Researcher: The target is the type IV secretion system putative lipoprotein virB7 from Flavobacterium, possibly a single domain of it: MKKILLLFTALFILSSCNMEPDEAPQYNVEFLPADWVIFPQWVEPGHTYEVRVGFTKPNGCYLFDHFVSEKDGNAVVIAIQTMVRLEGECRNYEKENQDEQSFTFSCDESYALANDIYTFKFFTGYDVEGNKTYEQIVIPVKK

The starting design is a 76-residue minibinder: SEEERAIIQAIGSEFARLFFRLRRGAESEEEFDAIFAAALALYVEELRRRGVSEEEIEEAAENLRRNRANLIGRRR

Folding the sequences together gives this model.
């Protein structure tokens, strides 16, 4: 029975497969500013926490992709990466365009031995001169 | 205790949600500070209701005062 199902699945896949390899992705990548961030008040060595982030999608063509993180000295810089559909109609969310996504954060025990805080910077947009702006969040380590 | 710390963090998340909702209407730094103080008072009362010790409540409140910037995000 499984072998028969696999054959039917393969046939459907082959029949439905688009063999035109030049169909380009119809998305751009765009970073959206964070509107708010909910961190734990402190972190404890060896514990894992959920961090929640709120942001605004300009229209229905924006799809959350993932959080991008990068080190900047002792800080972790985080930005919201979205995929923006280039084709089709974009739904207008004039009154309700909020999204909320989360990531997990683990307080490394070795780091906690040598450090009393974590520093995060969240991308918040651009200033009038076009420079990227960030909001810094400092989380104490409770030993 | 671990249970007590989990309660403090969970109620803290509810405090942050309330604060972010209320601050959207703030028009001045004075209003912002008043909203923070009111939300903090509600947080303290809820912790007390849940049976958190006064020592732990004071520590949690002081942590929020120190980390006030962690509750600052973009205004709309």
């Amino acid at each position: 029975m499984k072998k028969i199902l696999l054959l039917f699945t393969a046939l459907f896949i082959l029949s439905s497969c688009n063999m035109e390899p030049d169909e380009a992705p119809q998305y751009n990548v765009e970073f959206l500013p964070a509107d708010w961030v909910i961190f734990p008040q402190w972190v404890e060595p060896g514990h894992t926490y959920e961090v929640r982030v709120g942001f605004t999608k300009p229209n229905g063509c924006y799809l959350f992709d993932h959080f991008v993180s990068e080190k900047d000295g002792n800080a972790v810089v985080i930005a919201i990466q979205t995929m923006v559909r280039l084709e089709g109609e974009c739904r207008n969310y004039e009154k309700e365009n909020q999204d909320e996504q989360s990531f997990t954060f683990s307080c490394d025990e070795s780091y906690a031995l040598a450090n009393d805080i974590y520093t995060f910077k969240f991308f918040t947009g651009y200033d009038v001169e076009g420079n990227k702006t960030y909001e810094q969040i400092v989380i104490p380590v409770k030993k | 205790s671990e249970e007590e710390r989990a309660i403090i963090q969970a109620i803290g998340s509810e405090f942050a949600r309330l604060f972010f909702r209320l601050r959207r209407g703030a028009e001045s730094e004075e209003e912002f500070d008043a909203i923070f103080a009111a939300a903090l008072a509600l947080y303290v009362e809820e912790l007390r209701r849940r049976g958190v010790s006064e020592e732990e409540i004071e520590e949690a409140a002081e942590n929020l005062r120190r980390n006030r910037a962690n509750l600052i995000g973009r205004r709309r």

Where do they meet?

Modeller: Mainly along the target's strand from D35 to I38 and the loop that follows. In the binder's first helix, R5, I8 and Q9 gather around target W42, while A16 and F20 cover target I38. Binder Y43 and L64, from the second and third helices, meet target Q41. All structures and binding effects here are computed, and it would take experiments to confirm them.

Researcher: What does Y43S do?

Modeller: The mutant is predicted to bind about as well as the start, so it is not kept. Serine loses the tyrosine's hydrogen bond to target Q41. In the binder's tail, I72 gains contact with target W36 and V37, while R74 leaves target T124. The bond seems dispensable or compensated.

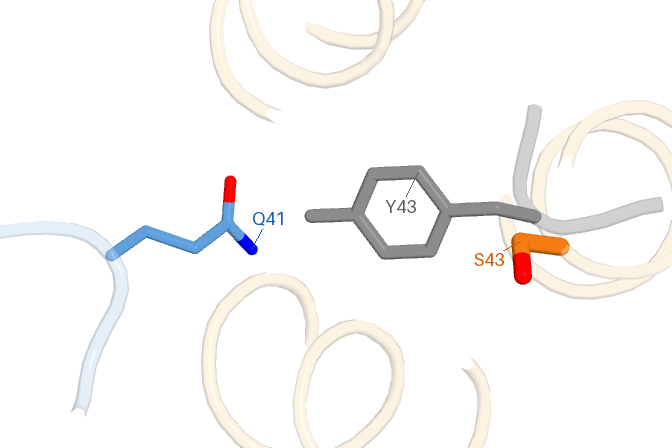
Y43S beside target Q41, with the old side chain gray, the new one orange and the target blue. Only one of the repeated predictions is pictured each time, with dashes for its possible hydrogen bonds; some don't hold up in repeat predictions, and the text doesn't count them.

Researcher: And F20H with N63L?

Modeller: That pair is predicted to bind better and becomes the working design. Histidine stays against target W36 but gives up I38. On the third helix, asparagine only grazed target Q41 and W42, whereas leucine rests against both. A nonpolar side chain should suit the tryptophan ring, though neither mutation can be credited alone.

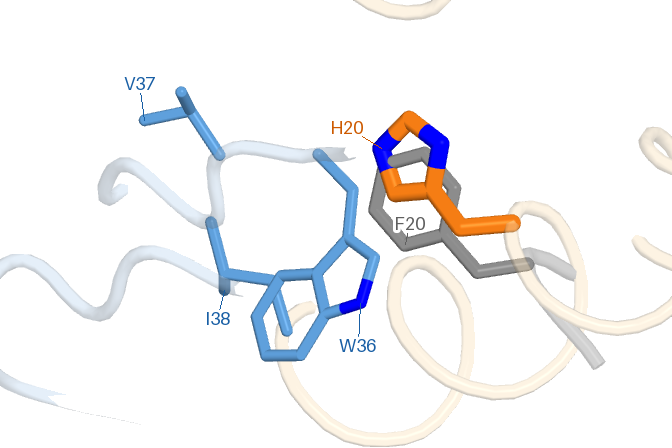
F20H with target W36, V37 and I38.

Researcher: How about H20L and I72H?

Modeller: Predicted binding is worse. Leucine reaches target I38 as well as W36, but in the tail, histidine loses the isoleucine's contact with target E135. Binder N70 also loses its hydrogen bond to the backbone of target V138, while binder A60 gains one to target Q41. The losses may outweigh the gains.

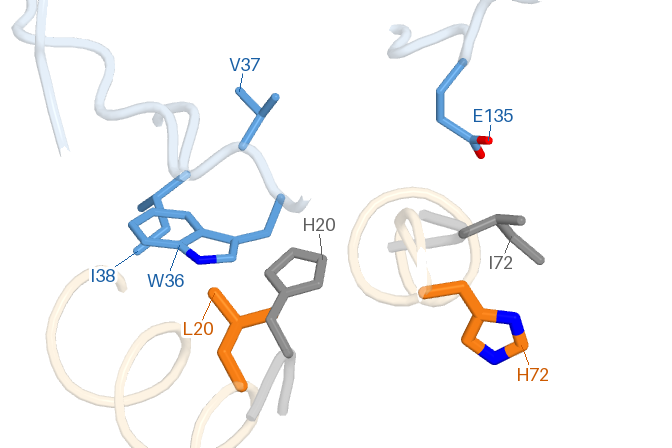
I72H and H20L with target W36, V37, I38 and E135.

Researcher: What about R17M with I72L?

Modeller: Binding is predicted to stay about level, and the working design stands. On the first helix, methionine trades a salt bridge to target E100 and a likely repulsion from target R52 for contact with the target's W36, I38 and R52. Leucine keeps target E135 and adds V37 and T124. Broader contact brings no evident benefit here.

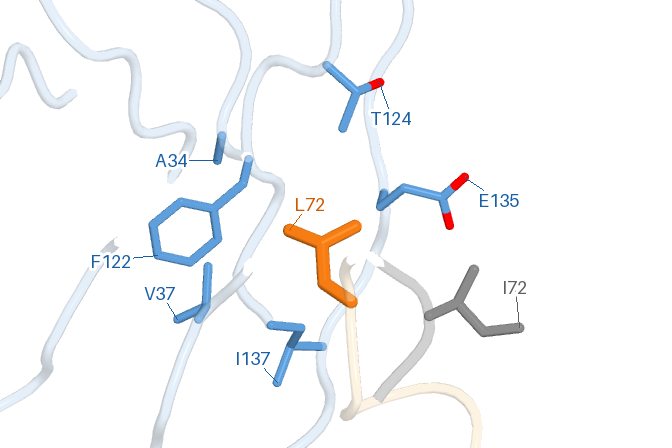
I72L, with the old binder overlaid on the new pose, near target A34, V37, F122, T124, E135 and I137.

Researcher: And the charge reversals R5E and R21E?

Modeller: This mutant is predicted to bind far better, and both mutations carry forward. Binder position 5 still lies against target W42, but its salt bridge switches from target E44 to K142, leaving it near the like charge of E44. Binder position 21 has no stable contact before or after. Elsewhere, binder R17 meets target W36, and binder R74 bonds backbone to backbone with target D35. These contacts do not settle which mutation matters.

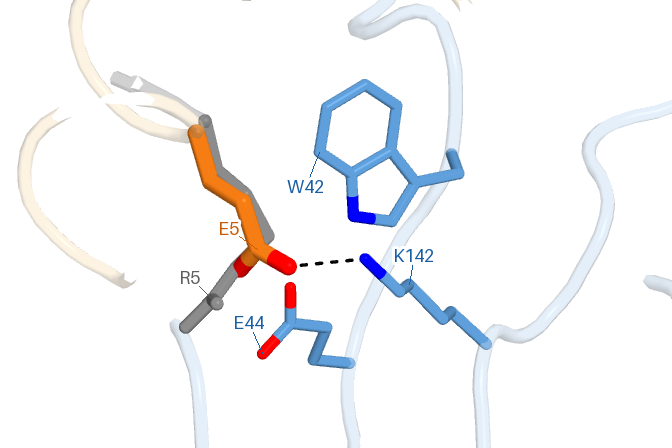
R5E with target W42, E44 and K142.

Researcher: What happens with E5L and R76F?

Modeller: The prediction is far worse binding. Leucine keeps target W42 but cannot pair with K142, and phenylalanine at the binder's tip loses a salt bridge to target E96. Binder N67 and N70 also lose their hydrogen bonds to the target backbone, though binder R23 gains one. Lost polar contacts may contribute, but the two mutations cannot be separated.

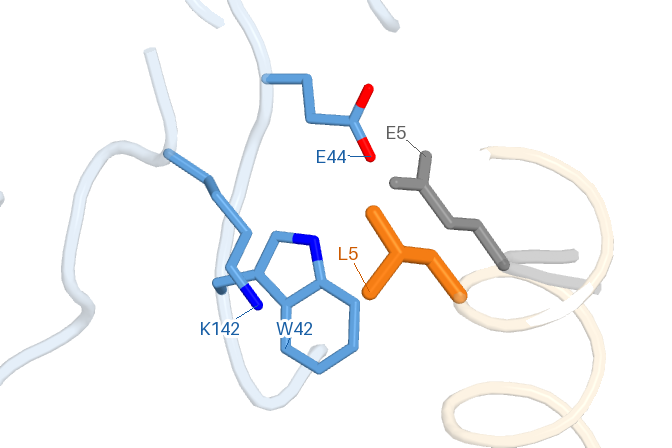
E5L with target W42, E44 and K142.

Researcher: And R24Q alone?

Modeller: It is predicted to bind far worse. This first-helix arginine forms a salt bridge with target E96 and a hydrogen bond with target Q98. The shorter, neutral glutamine holds neither, suggesting that reach and positive charge matter here. Binder N67 also loses its bond to target Q41.

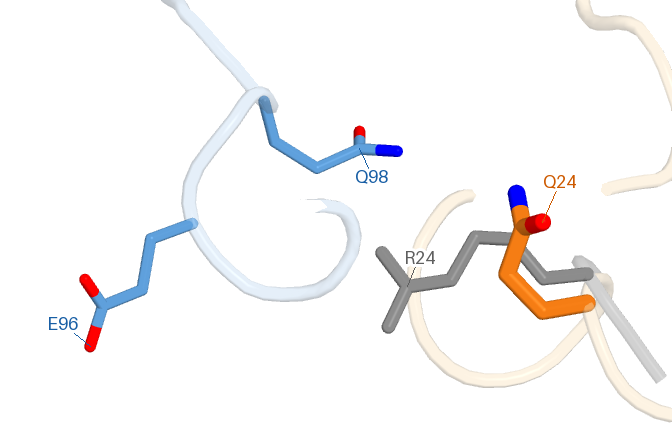
R24Q with target E96 and Q98.

Researcher: How do S13L and N67Y fare?

Modeller: They are predicted to bind far worse. Binder S13 only brushes target I38 and R52, while binder N67 hydrogen-bonds to the backbone of target Q41. The larger replacements may not fit, but the mutant cannot be placed reliably, so its contacts are unknown.

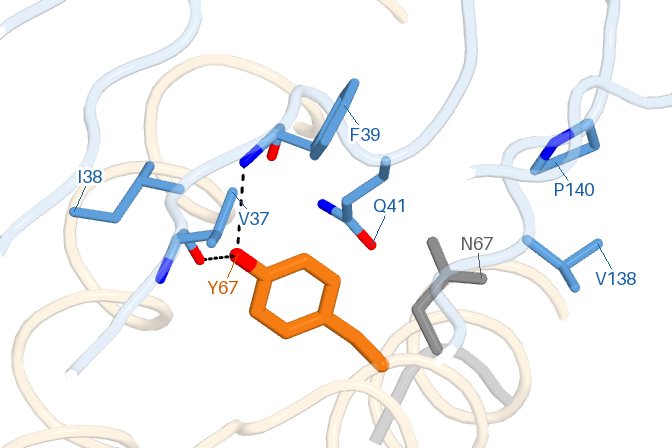
N67Y with target V37, I38, F39, Q41, V138 and P140.

Researcher: What of Q9Y with H20V?

Modeller: Far worse binding is predicted, with no dependable model of the complex. Binder Q9 lies against target P40 and W42 and hydrogen-bonds to the backbone of Q41 and W42, a pattern tyrosine probably cannot copy. Replacing the histidine beside target W36 could also contribute.

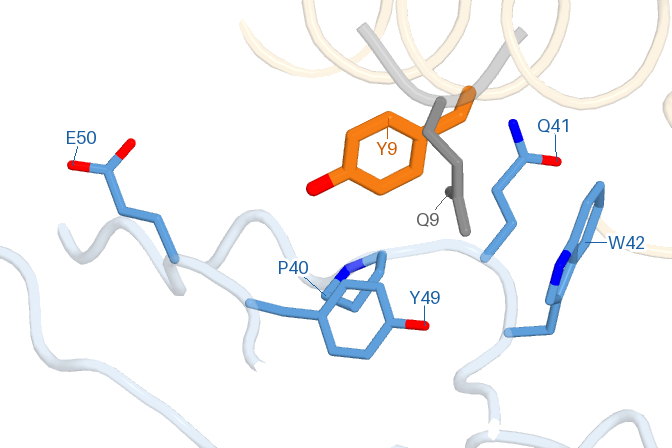
Q9Y with target P40, Q41, W42, Y49 and E50.

Researcher: And N70S?

Modeller: This mutant is predicted to bind far worse. Serine, on the third helix, still touches target I137 but loses the hydrogen bond to the backbone of target V138, probably because it is too short. The bond from binder N67 to target Q41 goes too.

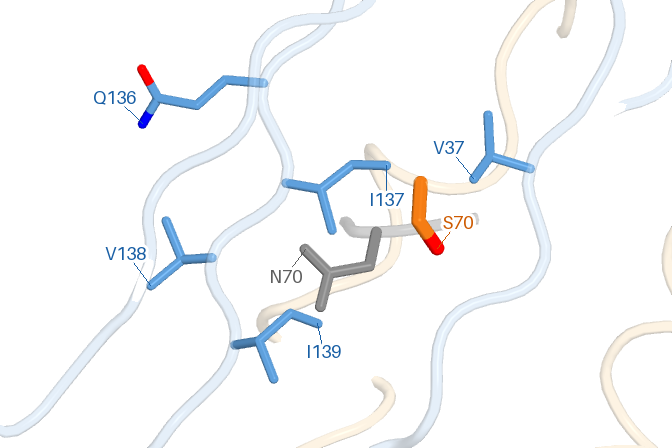
N70S with target V37, Q136, I137, V138 and I139.

Researcher: What do H20N and R24M do together?

Modeller: Predicted binding is far worse, and the pose is too uncertain to read. Methionine cannot reproduce the arginine's polar links to target E96 and Q98, which fits the R24Q result. Asparagine also offers no ring to target W36, though its share is unknown.

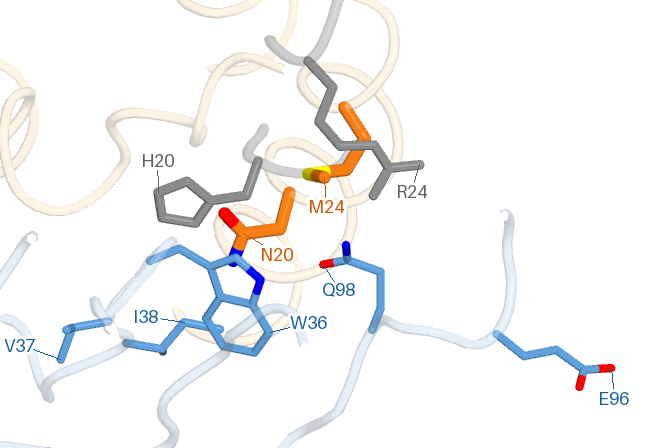
H20N and R24M with target W36, V37, I38, E96 and Q98.

Researcher: How about A16Q?

Modeller: It is predicted to bind better and joins the working design. Glutamine keeps the alanine's contact with target I38 and adds a hydrogen bond to the backbone of target F39. Binder H20 now bonds to the backbone of target V37 as well. The gain plausibly comes from satisfying exposed backbone groups along this stretch.

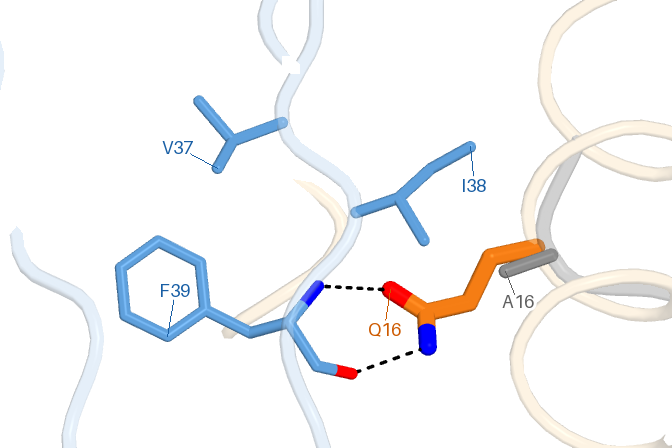
A16Q with target V37, I38 and F39.

Researcher: And E5R with G25E?

Modeller: The pair is predicted to bind worse. Arginine stays on target W42 and pairs with target E44 instead of K142. Binder position 25, in the first helix, has no lasting target contact as either residue, so the contacts give no clear explanation.

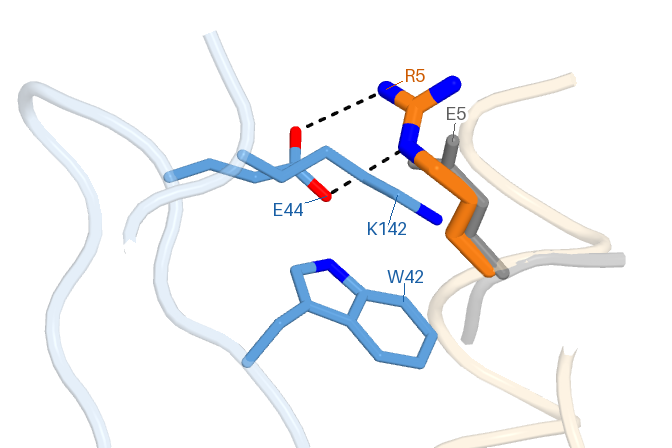
E5R with target W42, E44 and K142.

Researcher: What about H20W and G73T?

Modeller: Binding is predicted to be far worse. Tryptophan lies against target D35 and W36 but loses the histidine's bond to target V37. In the tail, threonine loses the glycine's backbone hydrogen bond to target E135 and only skims D35. Binder L63 and N67 lose their contacts with target Q41. Added bulk at either position may disturb the fit.

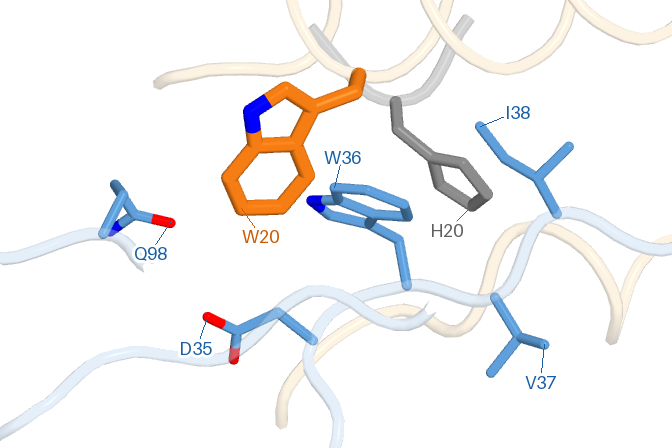
H20W with target D35, W36, V37, I38 and Q98.

Researcher: And R17E with N70D?

Modeller: The mutant is predicted to bind far worse, and its pose shifts. Glutamate turns the like-charge encounter with target R52 into a salt bridge and touches target I38. Aspartate, however, loses the asparagine's hold on target I137 and V138. Its side chain cannot donate a hydrogen bond and may be repelled by target E135, which it just grazes. As with N70S, the lost backbone bond is a plausible cause, although R17E is not cleared.

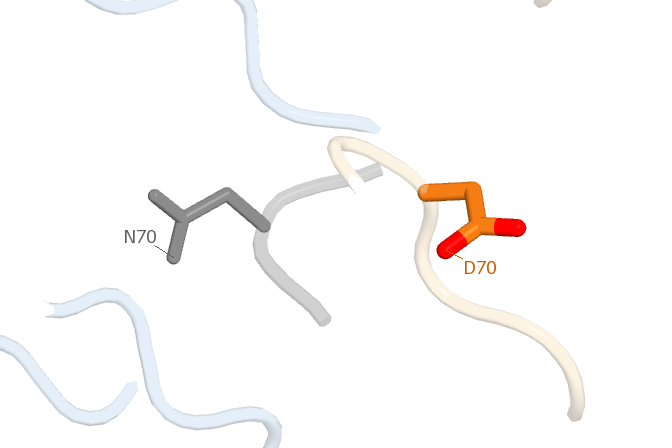
N70D, with the old binder overlaid on the new pose and no target residue near enough to draw.

Researcher: What does E5R do by itself?

Modeller: Predicted binding is essentially unchanged, so E5 stays. Contact with target W42 persists, and the salt bridge moves from target K142 to E44. This suggests that G25E caused the drop when paired with E5R, and that R21E may have driven the earlier gain, though that was in a different background. Binder N67 loses its bond to target Q41 here too, so that loss alone need not be costly.

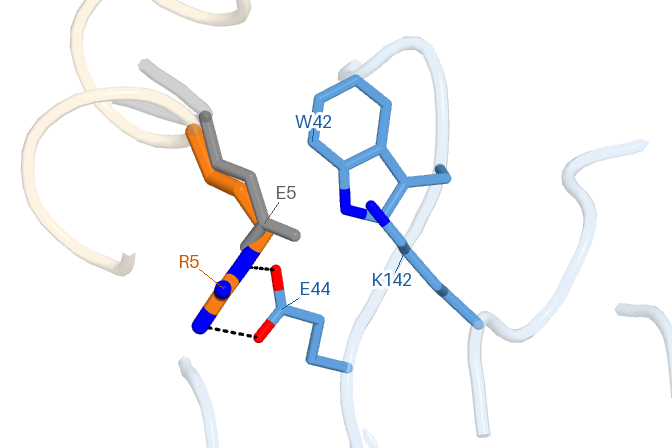
E5R beside target W42, E44 and K142.

Researcher: How about Q16M with N67Q?

Modeller: They are predicted to bind far worse. Methionine keeps target I38 but loses the hydrogen bond to target F39. Binder Q67 retains the bond to target Q41 and also leans against it, while binder R23 gains a bond to target D35. Given A16Q, I suspect the missing amide at binder position 16, but the longer Q67 may contribute.

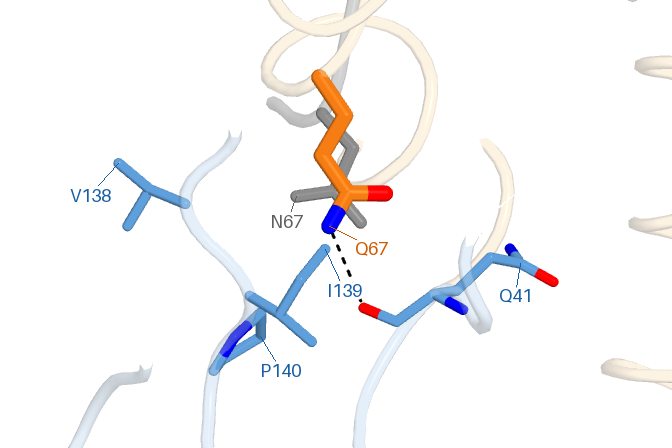
N67Q with target Q41, V138, I139 and P140.

Researcher: And I35L?

Modeller: Far worse binding is predicted. Neither side chain at this second-helix position steadily touches the target. Even so, binder I72 leaves target F122 and I137, and binder R74 gains a salt bridge to target D35. Altered packing within the binder might move the tail, but direct contacts do not explain the result.

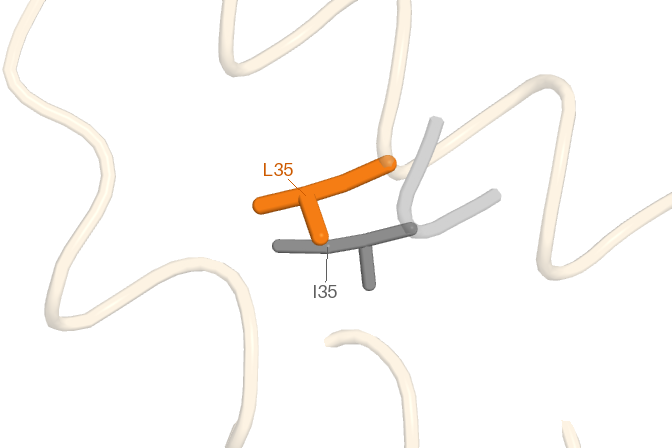
I35L, with no target residue near enough to draw.

Researcher: Which design comes out best overall?

Modeller: The one carrying R5E, A16Q, F20H, R21E and N63L, which has a confidently modelled interface and is predicted to bind far better than the start: SEEEEAIIQAIGSEFQRLFHELRRGAESEEEFDAIFAAALALYVEELRRRGVSEEEIEEAAELLRRNRANLIGRRR

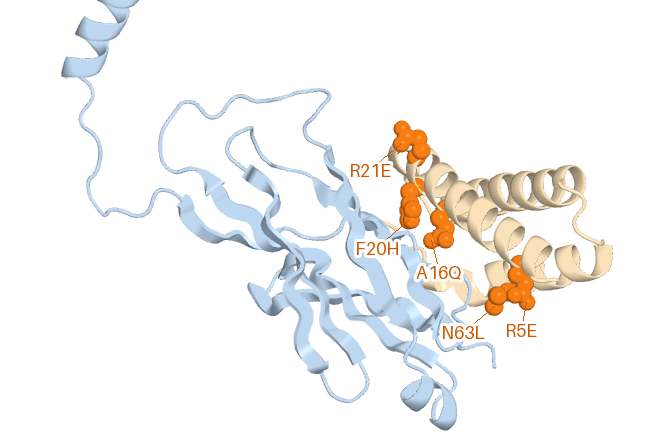
The final complex, with the target pale blue, the binder pale orange and side chains that differ from the start as orange spheres.

Researcher: So what does this target want from a binder?

Modeller: The predictions favor polar side chains that reach its backbone: binder Q9 to target Q41 and W42, Q16 to target F39, H20 to target V37, and N70 to target V138. Around these, they favor nonpolar binder I8 and L63 against target W42, and binder I72 against target V37, F122 and I137. Binder position 24 suits a long, positive side chain facing target E96. Binder position 5 accepts glutamate or arginine, and glutamate at 21 may help indirectly.

They argue against shortening binder N70, neutralizing R24 or swapping I35 even for leucine. Less certainly, since those mutations come in pairs, they discourage removing the amide at binder position 16 or adding bulk at 9, 13, 20, 67 and 73.